# Minibinder variants against the molybdopterin synthase sulfur carrier subunit

The target was the molybdopterin synthase sulfur carrier subunit from Bacteroidota.

Target sequence: MEIKVISFGQIAEITGKEFMVEATDLNSLKLFLIQKFPELSDRKFAFAVNKKLVQENVILDQNDVVALMPPYSGG

Starting binder sequence: SDELERMVNAAESEADFEAAQGIAIGLFANKEKLSRREKRKVIRLSRKFIRKIKKSDALSDKTKSWMIGILKEIIERLKEALQ

Computed backbone of the complex, before any changes:
Amino acid sequence: MEIKVISFGQIAEITGKEFMVEATDLNSLKLFLIQKFPELSDRKFAFAVNKKLVQENVILDQNDVVALMPPYSGG
Amino acid sequence: SDELERMVNAAESEADFEAAQGIAIGLFANKEKLSRREKRKVIRLSRKFIRKIKKSDALSDKTKSWMIGILKEIIERLKEALQ
Repeated sequence: MEIKVISFGQIAEITGKEFMVEATDLNSLKLFLIQKFPELSDRKFAFAVNKKLVQENVILDQNDVVALMPPYSGG
Repeated sequence: SDELERMVNAAESEADFEAAQGIAIGLFANKEKLSRREKRKVIRLSRKFIRKIKKSDALSDKTKSWMIGILKEIIERLKEALQ
């Protein structure tokens, strides 16, 4: 199942602005990203799935798009 | 994009701003499904959202910078898609 990923900021310089990844949940997507782009292993990310900023694992389906963003730095 | 407009107009708390931000990101994530008119509307609403973020007392400066940075990038990438 291929998931579209959009990246923002400096993350996009590493991954590209848009790409596809095979994943069934957000945790497996994170593992794939670190394997493909080892530079990401030292970085924190913010994620959005289904119009929501998320911090916990979520199940993905083929209609989902995942946004990768620099870490949420608010208080 | 009618949902984004309602969320931006009503936003007062930090949670309201976070929810509106998620909606804006989601619309951008599916930009291929947006008509040219809808892309322009999202740009306009994102600019309005940035102005409202700047005036807010509910958000820290760090949160404002983060949200504004993402919204500016959404605006620029939608403008590129409209060329």

All structures and outcomes here were predicted by computation, and none was tested by experiment.

## Helices 2 and 4 and the target's strands

The first step, E73R in binder helix 4, was predicted to be strongly deleterious. The glutamate had rested against target F8 and hydrogen-bonded to the backbone of target G9, whereas the variant could not be placed reliably. Arginine cannot accept a hydrogen bond as a carboxylate does, which may explain the loss. The starting design remained the parent, the best design so far and the basis for the next change.

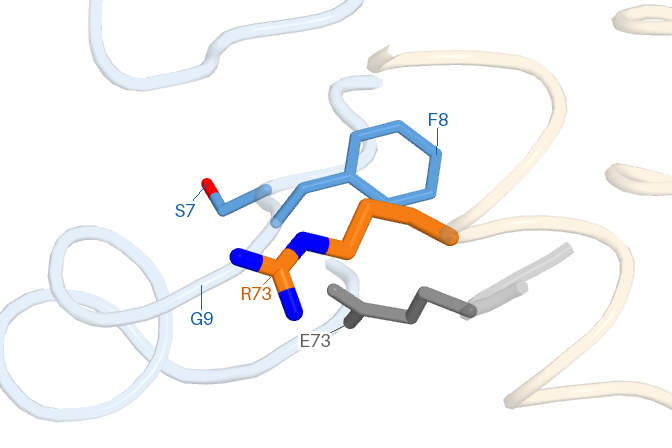
E73R beside target S7, F8 and G9, with the old side chain in gray, the new one in orange and target residues in blue. Here and below, any dashes link polar atoms that lie close in one sampled model; only those that persist from model to model count as bonds in the text.

With G22Y in helix 2, predicted affinity fell. Glycine had only grazed target K51, while tyrosine reached target A48, K51, K52, L53 and M69. However, binder I25 lost target M69 and binder W66 lost target L53, suggesting that the ring displaced existing packing.

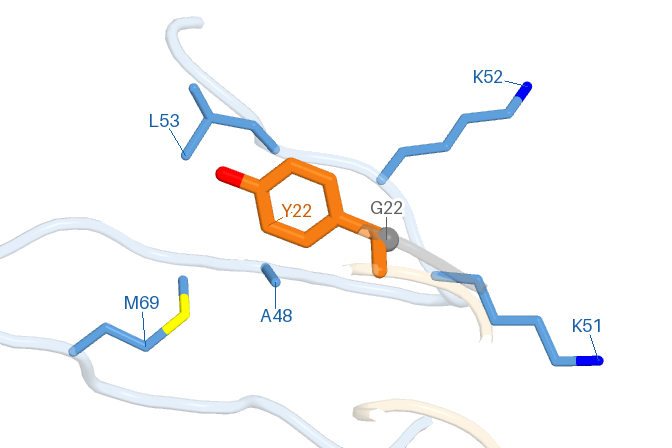
G22Y with target A48, K51, K52, L53 and M69.

E80T in helix 4 was predicted to be neutral and was not kept. The glutamate had been marginally in contact with target K17 and threonine found no lasting partner, so little seemed to depend on this position.

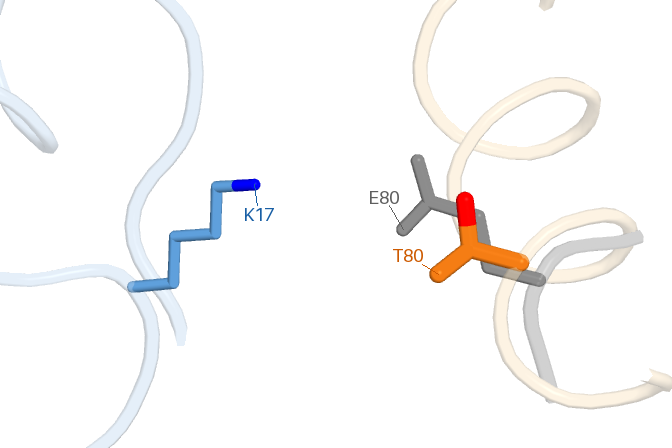
E80T with target K17.

The helix 4 pair E73F and R77H was computed to be highly unfavorable. In the parent, E73 bonded to the backbone of target G9 and R77 to that of target S7 and K17. The variant had no dependable binding pose. Neither ring was likely to reproduce those bonds, but their separate effects could not be judged.

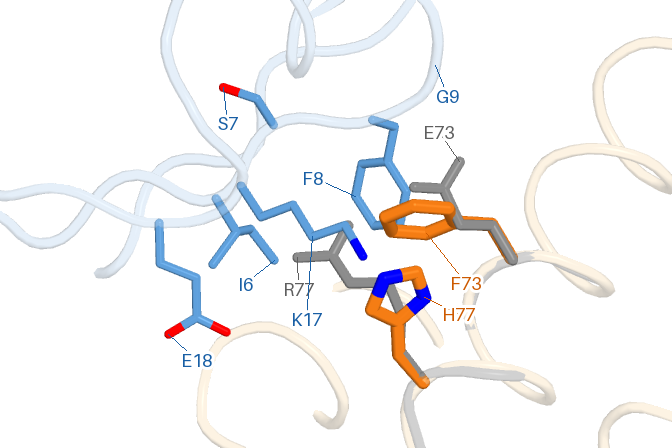
E73F and R77H laid onto the parent's pose, with target I6, S7, F8, G9, K17 and E18.

## Contacts with the target's N63 and K51 loops

Predicted affinity rose with the binder loop changes N30K and D57N. N30 had just brushed target V65; lysine lay against it and hydrogen-bonded to the backbone of target N63, as its long chain and terminal amine allow. Binder E18 also gained contact with target L53. Position 57 had no steady partner before or after, but neither change was tested alone. Both were carried into the new parent.

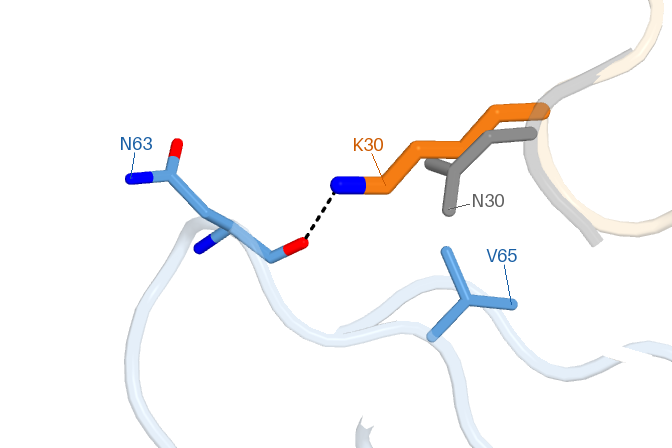
N30K with target N63 and V65.

G22D in helix 2 was predicted to destabilize the complex severely. Glycine had skimmed target K51 and K52, and aspartate pressed on K51 without forming a salt bridge. Binder E18 lost target L53, and binder R77 lost its bond to the target K17 backbone. As with tyrosine, adding a side chain here appeared to disturb the wider fit.

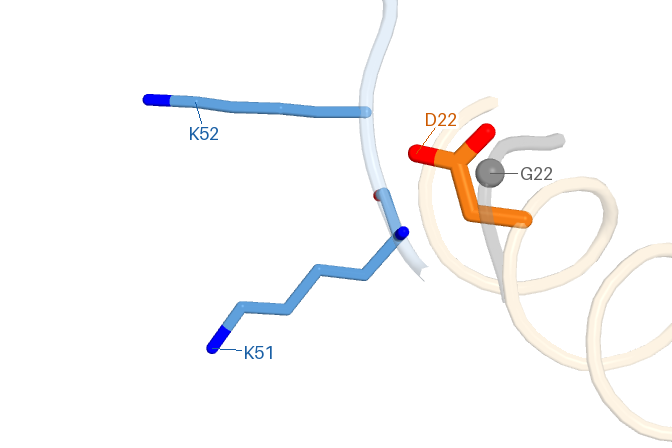
G22D with target K51 and K52.

## Around target F8 and K51

I74L in helix 4 was predicted to be very harmful. Isoleucine had packed against target F8, but leucine held no steady contact. Binder K30 also came away from target N63 and V65, and binder R77 lost its bond to target K17. Since the two side chains are isomers, shape probably mattered beyond hydrophobicity alone.

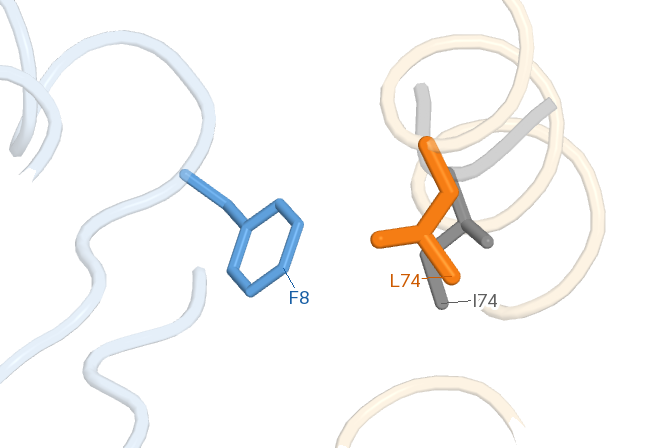
I74L with target F8.

Predicted affinity fell steeply with E73Y. The glutamate's contacts with target F8 and G9 gave way to a complex with no reliable arrangement. An aromatic ring might seem a good neighbor for F8, but it presumably could not replace a carboxylate facing the backbone.

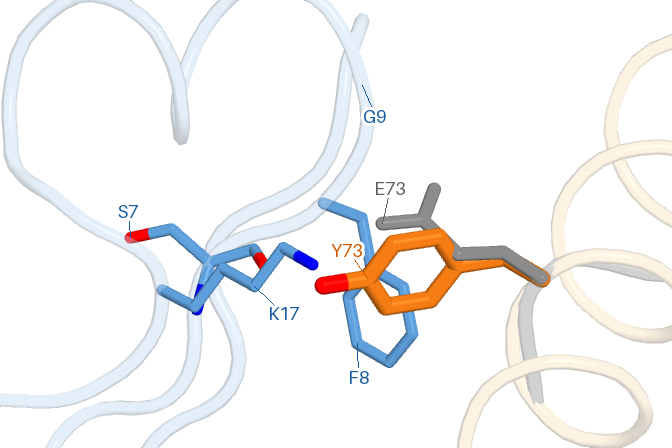
E73Y laid onto the parent's pose, with target S7, F8, G9 and K17.

The helix 2 change I23L was predicted to be harmless, though it brought no gain and was not kept. Both side chains leaned on target K51, whose flexibility may accommodate either branching pattern.

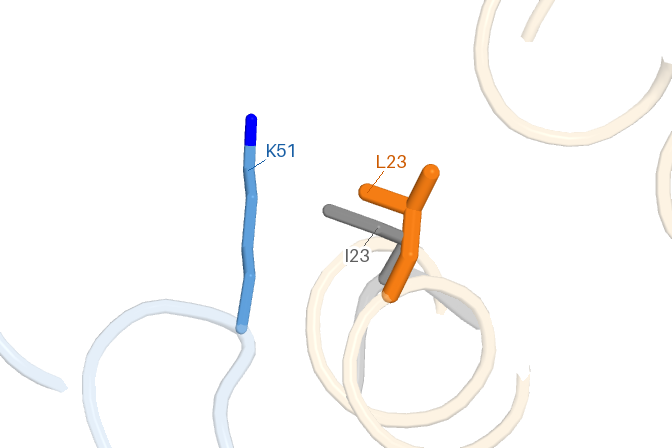
I23L with target K51.

I74R was computed to be strongly unfavorable. Packing against target F8 disappeared, arginine found no stable partner, and the binder sat in a different pose. A long, charged side chain probably suited this nonpolar contact poorly.

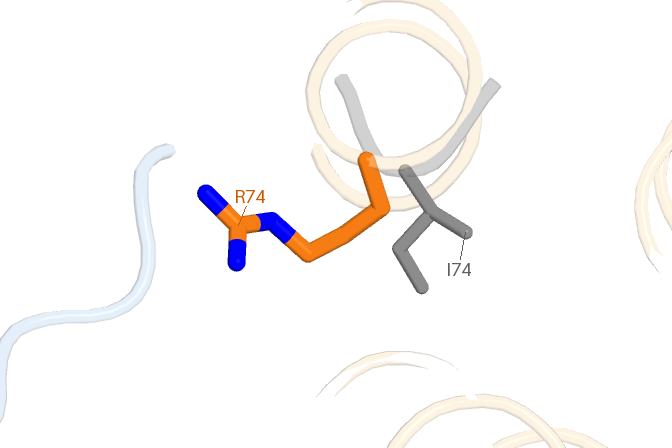
I74R, with the parent binder laid onto the variant's pose.

## Helix 4 along the target backbone

R77M was predicted to destabilize the complex greatly. Arginine had lain along target K17, despite their like charges, and donated hydrogen bonds to the backbone of target S7 and K17. With methionine, no trustworthy pose emerged. Its side chain is long but has no donor, which pointed to those bonds as important.

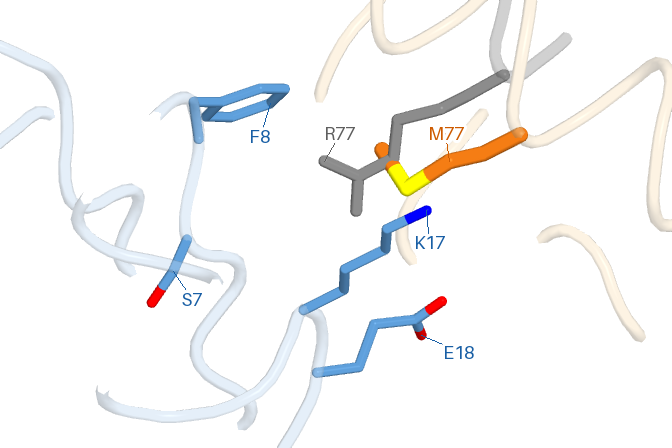
R77M with target S7, F8, K17 and E18.

For R77Q, predicted affinity fell sharply, and the binder's placement was again uncertain. Glutamine can donate hydrogen bonds, but its shorter, neutral side chain may have been unable to bridge target S7 and K17 as arginine had.

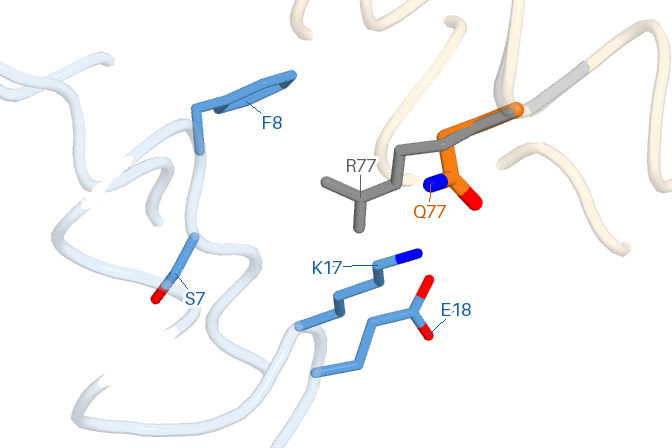
R77Q laid onto the parent's pose, with target S7, F8, K17 and E18.

E73D was predicted to be deleterious. Aspartate preserved both the contact with target F8 and the bond to target G9, but binder E18 lost target L53 and binder I25 lost target M69. The shorter acid may have shifted the binder to keep its bond. Retaining the carboxylate could explain why the penalty was milder than with arginine or tyrosine.

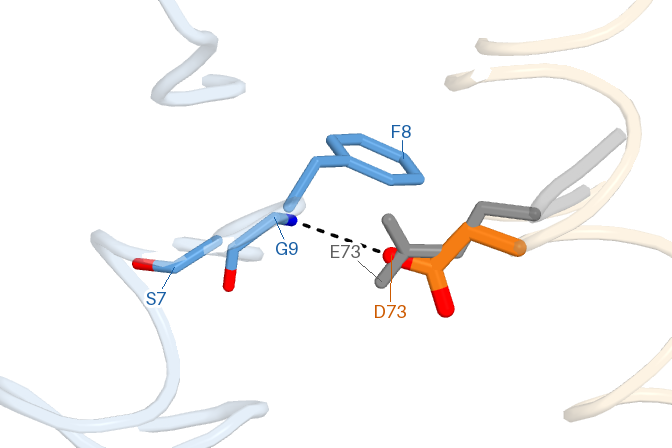
E73D with target S7, F8 and G9.

A step combining A29T in helix 2 with R77K was computed to be very unfavorable. A29 had touched target V65 and bonded through its backbone to target K4. The binder adopted another pose, in which T29 only grazed target Q55 and K77 kept none of arginine's contacts. Either change, or both, could have been responsible.

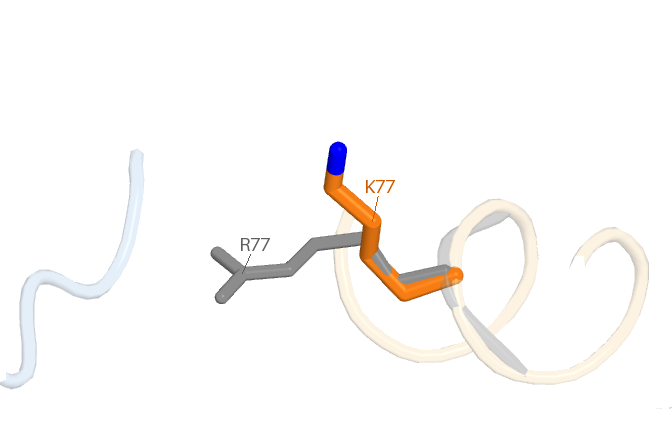
R77K, with the parent binder laid onto the variant's pose.

## The target's hydrophobic face and its borders

W66I in helix 4 was predicted to be harmful. Tryptophan had spanned target L53, M69 and Y72 and hydrogen-bonded to the backbone of target P70. Isoleucine, smaller and without a side-chain donor, touched only P70 and Y72. Binder M67 gained target Y72, and binder R77 gained target F8 while losing its bond to target K17. These gains apparently did not make up for the indole.

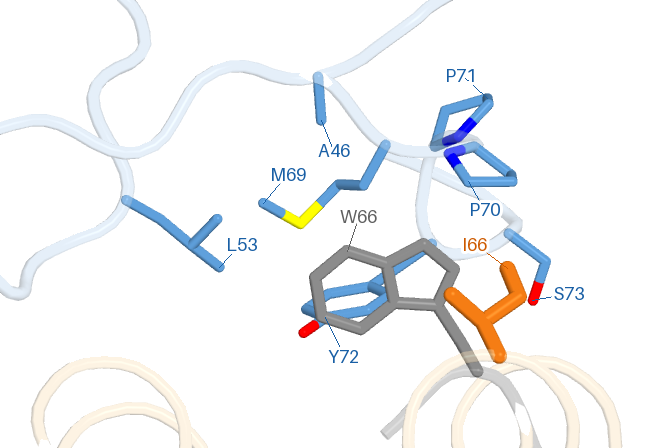
W66I with target residues including L53, M69, P70 and Y72.

M7A in helix 1 was predicted to be beneficial, and this variant became the parent. Neither residue made steady contact with the target, and the only difference elsewhere was that binder I23 left target K51. The contacts did not explain the improvement.

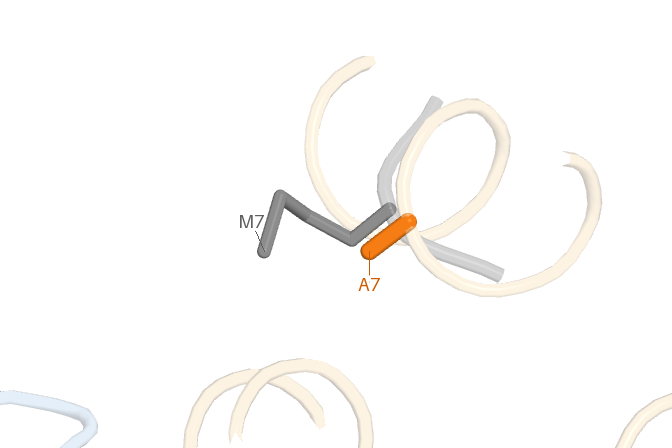
M7A, with no target residue near enough to be drawn.

Against this parent, R77I was computed to be unfavorable. Isoleucine scarcely reached target K17 and could not bond to the backbone of target S7 or K17. The penalty was smaller than those of methionine and glutamine on the previous parent, but again suggested a need for arginine's reach and donors.

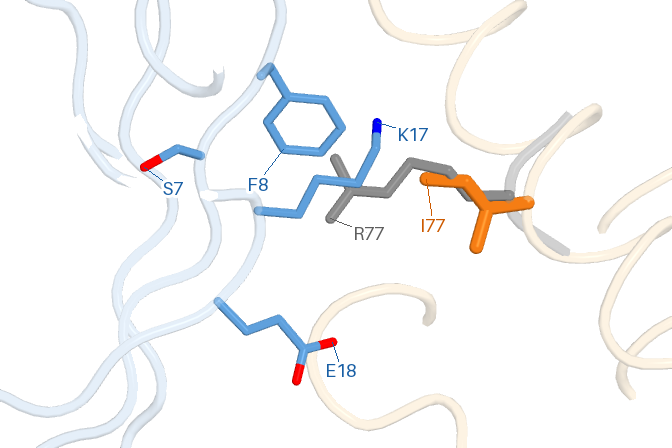
R77I with target S7, F8, K17 and E18.

A29L in helix 2 was predicted to stabilize the complex and was carried forward. In the parent, alanine touched only target V65, whereas leucine extended across target I6, V65, V66 and A67. Binder Q21 also met target L53. Target K4 lost its salt bridge with binder E32, but also its proximity to the like charge of binder K31. Fuller coverage of the nonpolar patch was the likely benefit.

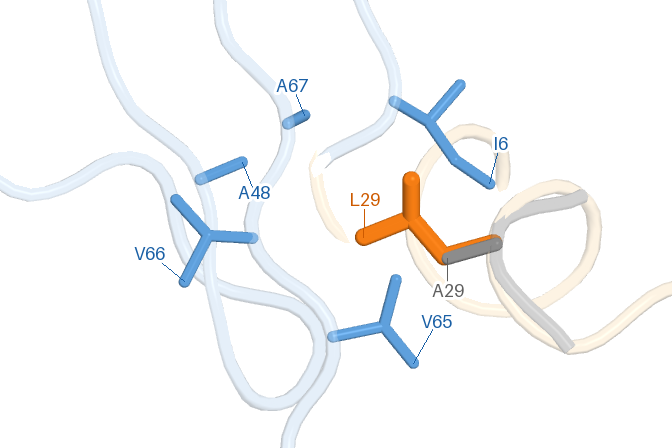
A29L with target I6, A48, V65, V66 and A67.

When G22D was made on this parent, predicted affinity fell a long way. Glycine had lightly touched target K51 and K52, and aspartate only brushed K51. Binder E3 lost its salt bridge to that lysine, and binder E18 and Q21 left target L53. Binder L29 gained target N50, while binder K31 and E32 returned to target K4. The acid again seemed to unsettle helix 2, and the parent was retained.

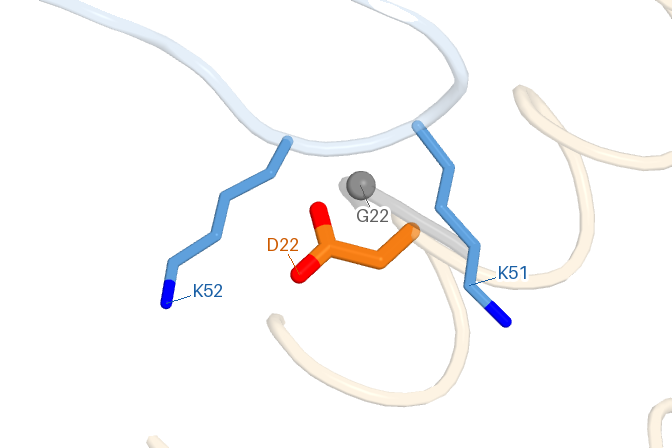
G22D beside target K51 and K52.

## The whole interface

The best design carried M7A, A29L, N30K and D57N. Its interface was modelled with confidence and computed to be far more favorable than that of the start.

Final binder sequence: SDELERAVNAAESEADFEAAQGIAIGLFLKKEKLSRREKRKVIRLSRKFIRKIKKSNALSDKTKSWMIGILKEIIERLKEALQ

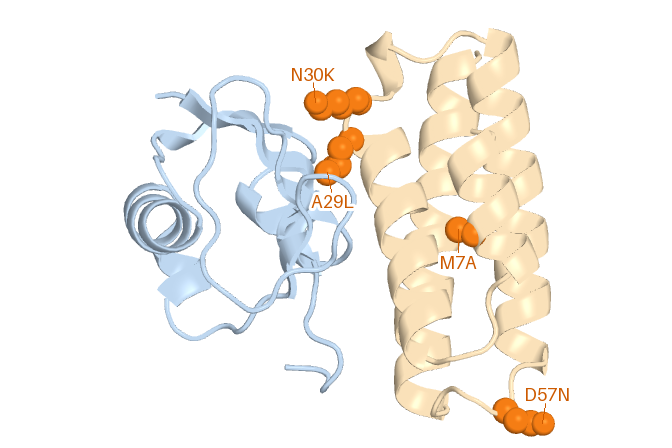
The final complex, with the target in pale blue, the binder in pale orange and side chains that differ from the start as orange spheres.

The predictions favored a binder that gripped exposed target backbone from helix 4, with glutamate at 73 for target G9 and arginine at 77 for target S7 and K17. Alongside these, they favored closely fitted nonpolar side chains: isoleucine at 74 on target F8, tryptophan at 66 across target L53, M69 and Y72, and leucine at 29 on the patch around target I6 and V65. Binder I25, F28 and I70 completed this surface but were not varied. Lysine at 30 was favored together with asparagine at 57, as was alanine at 7 away from the interface.

Positions 23 and 80 tolerated the changes tried. The predictions argued against adding bulk or an acid at glycine 22, altering the shape or charge of 74, shrinking 66, or replacing either backbone-binding side chain, even with a close chemical relative.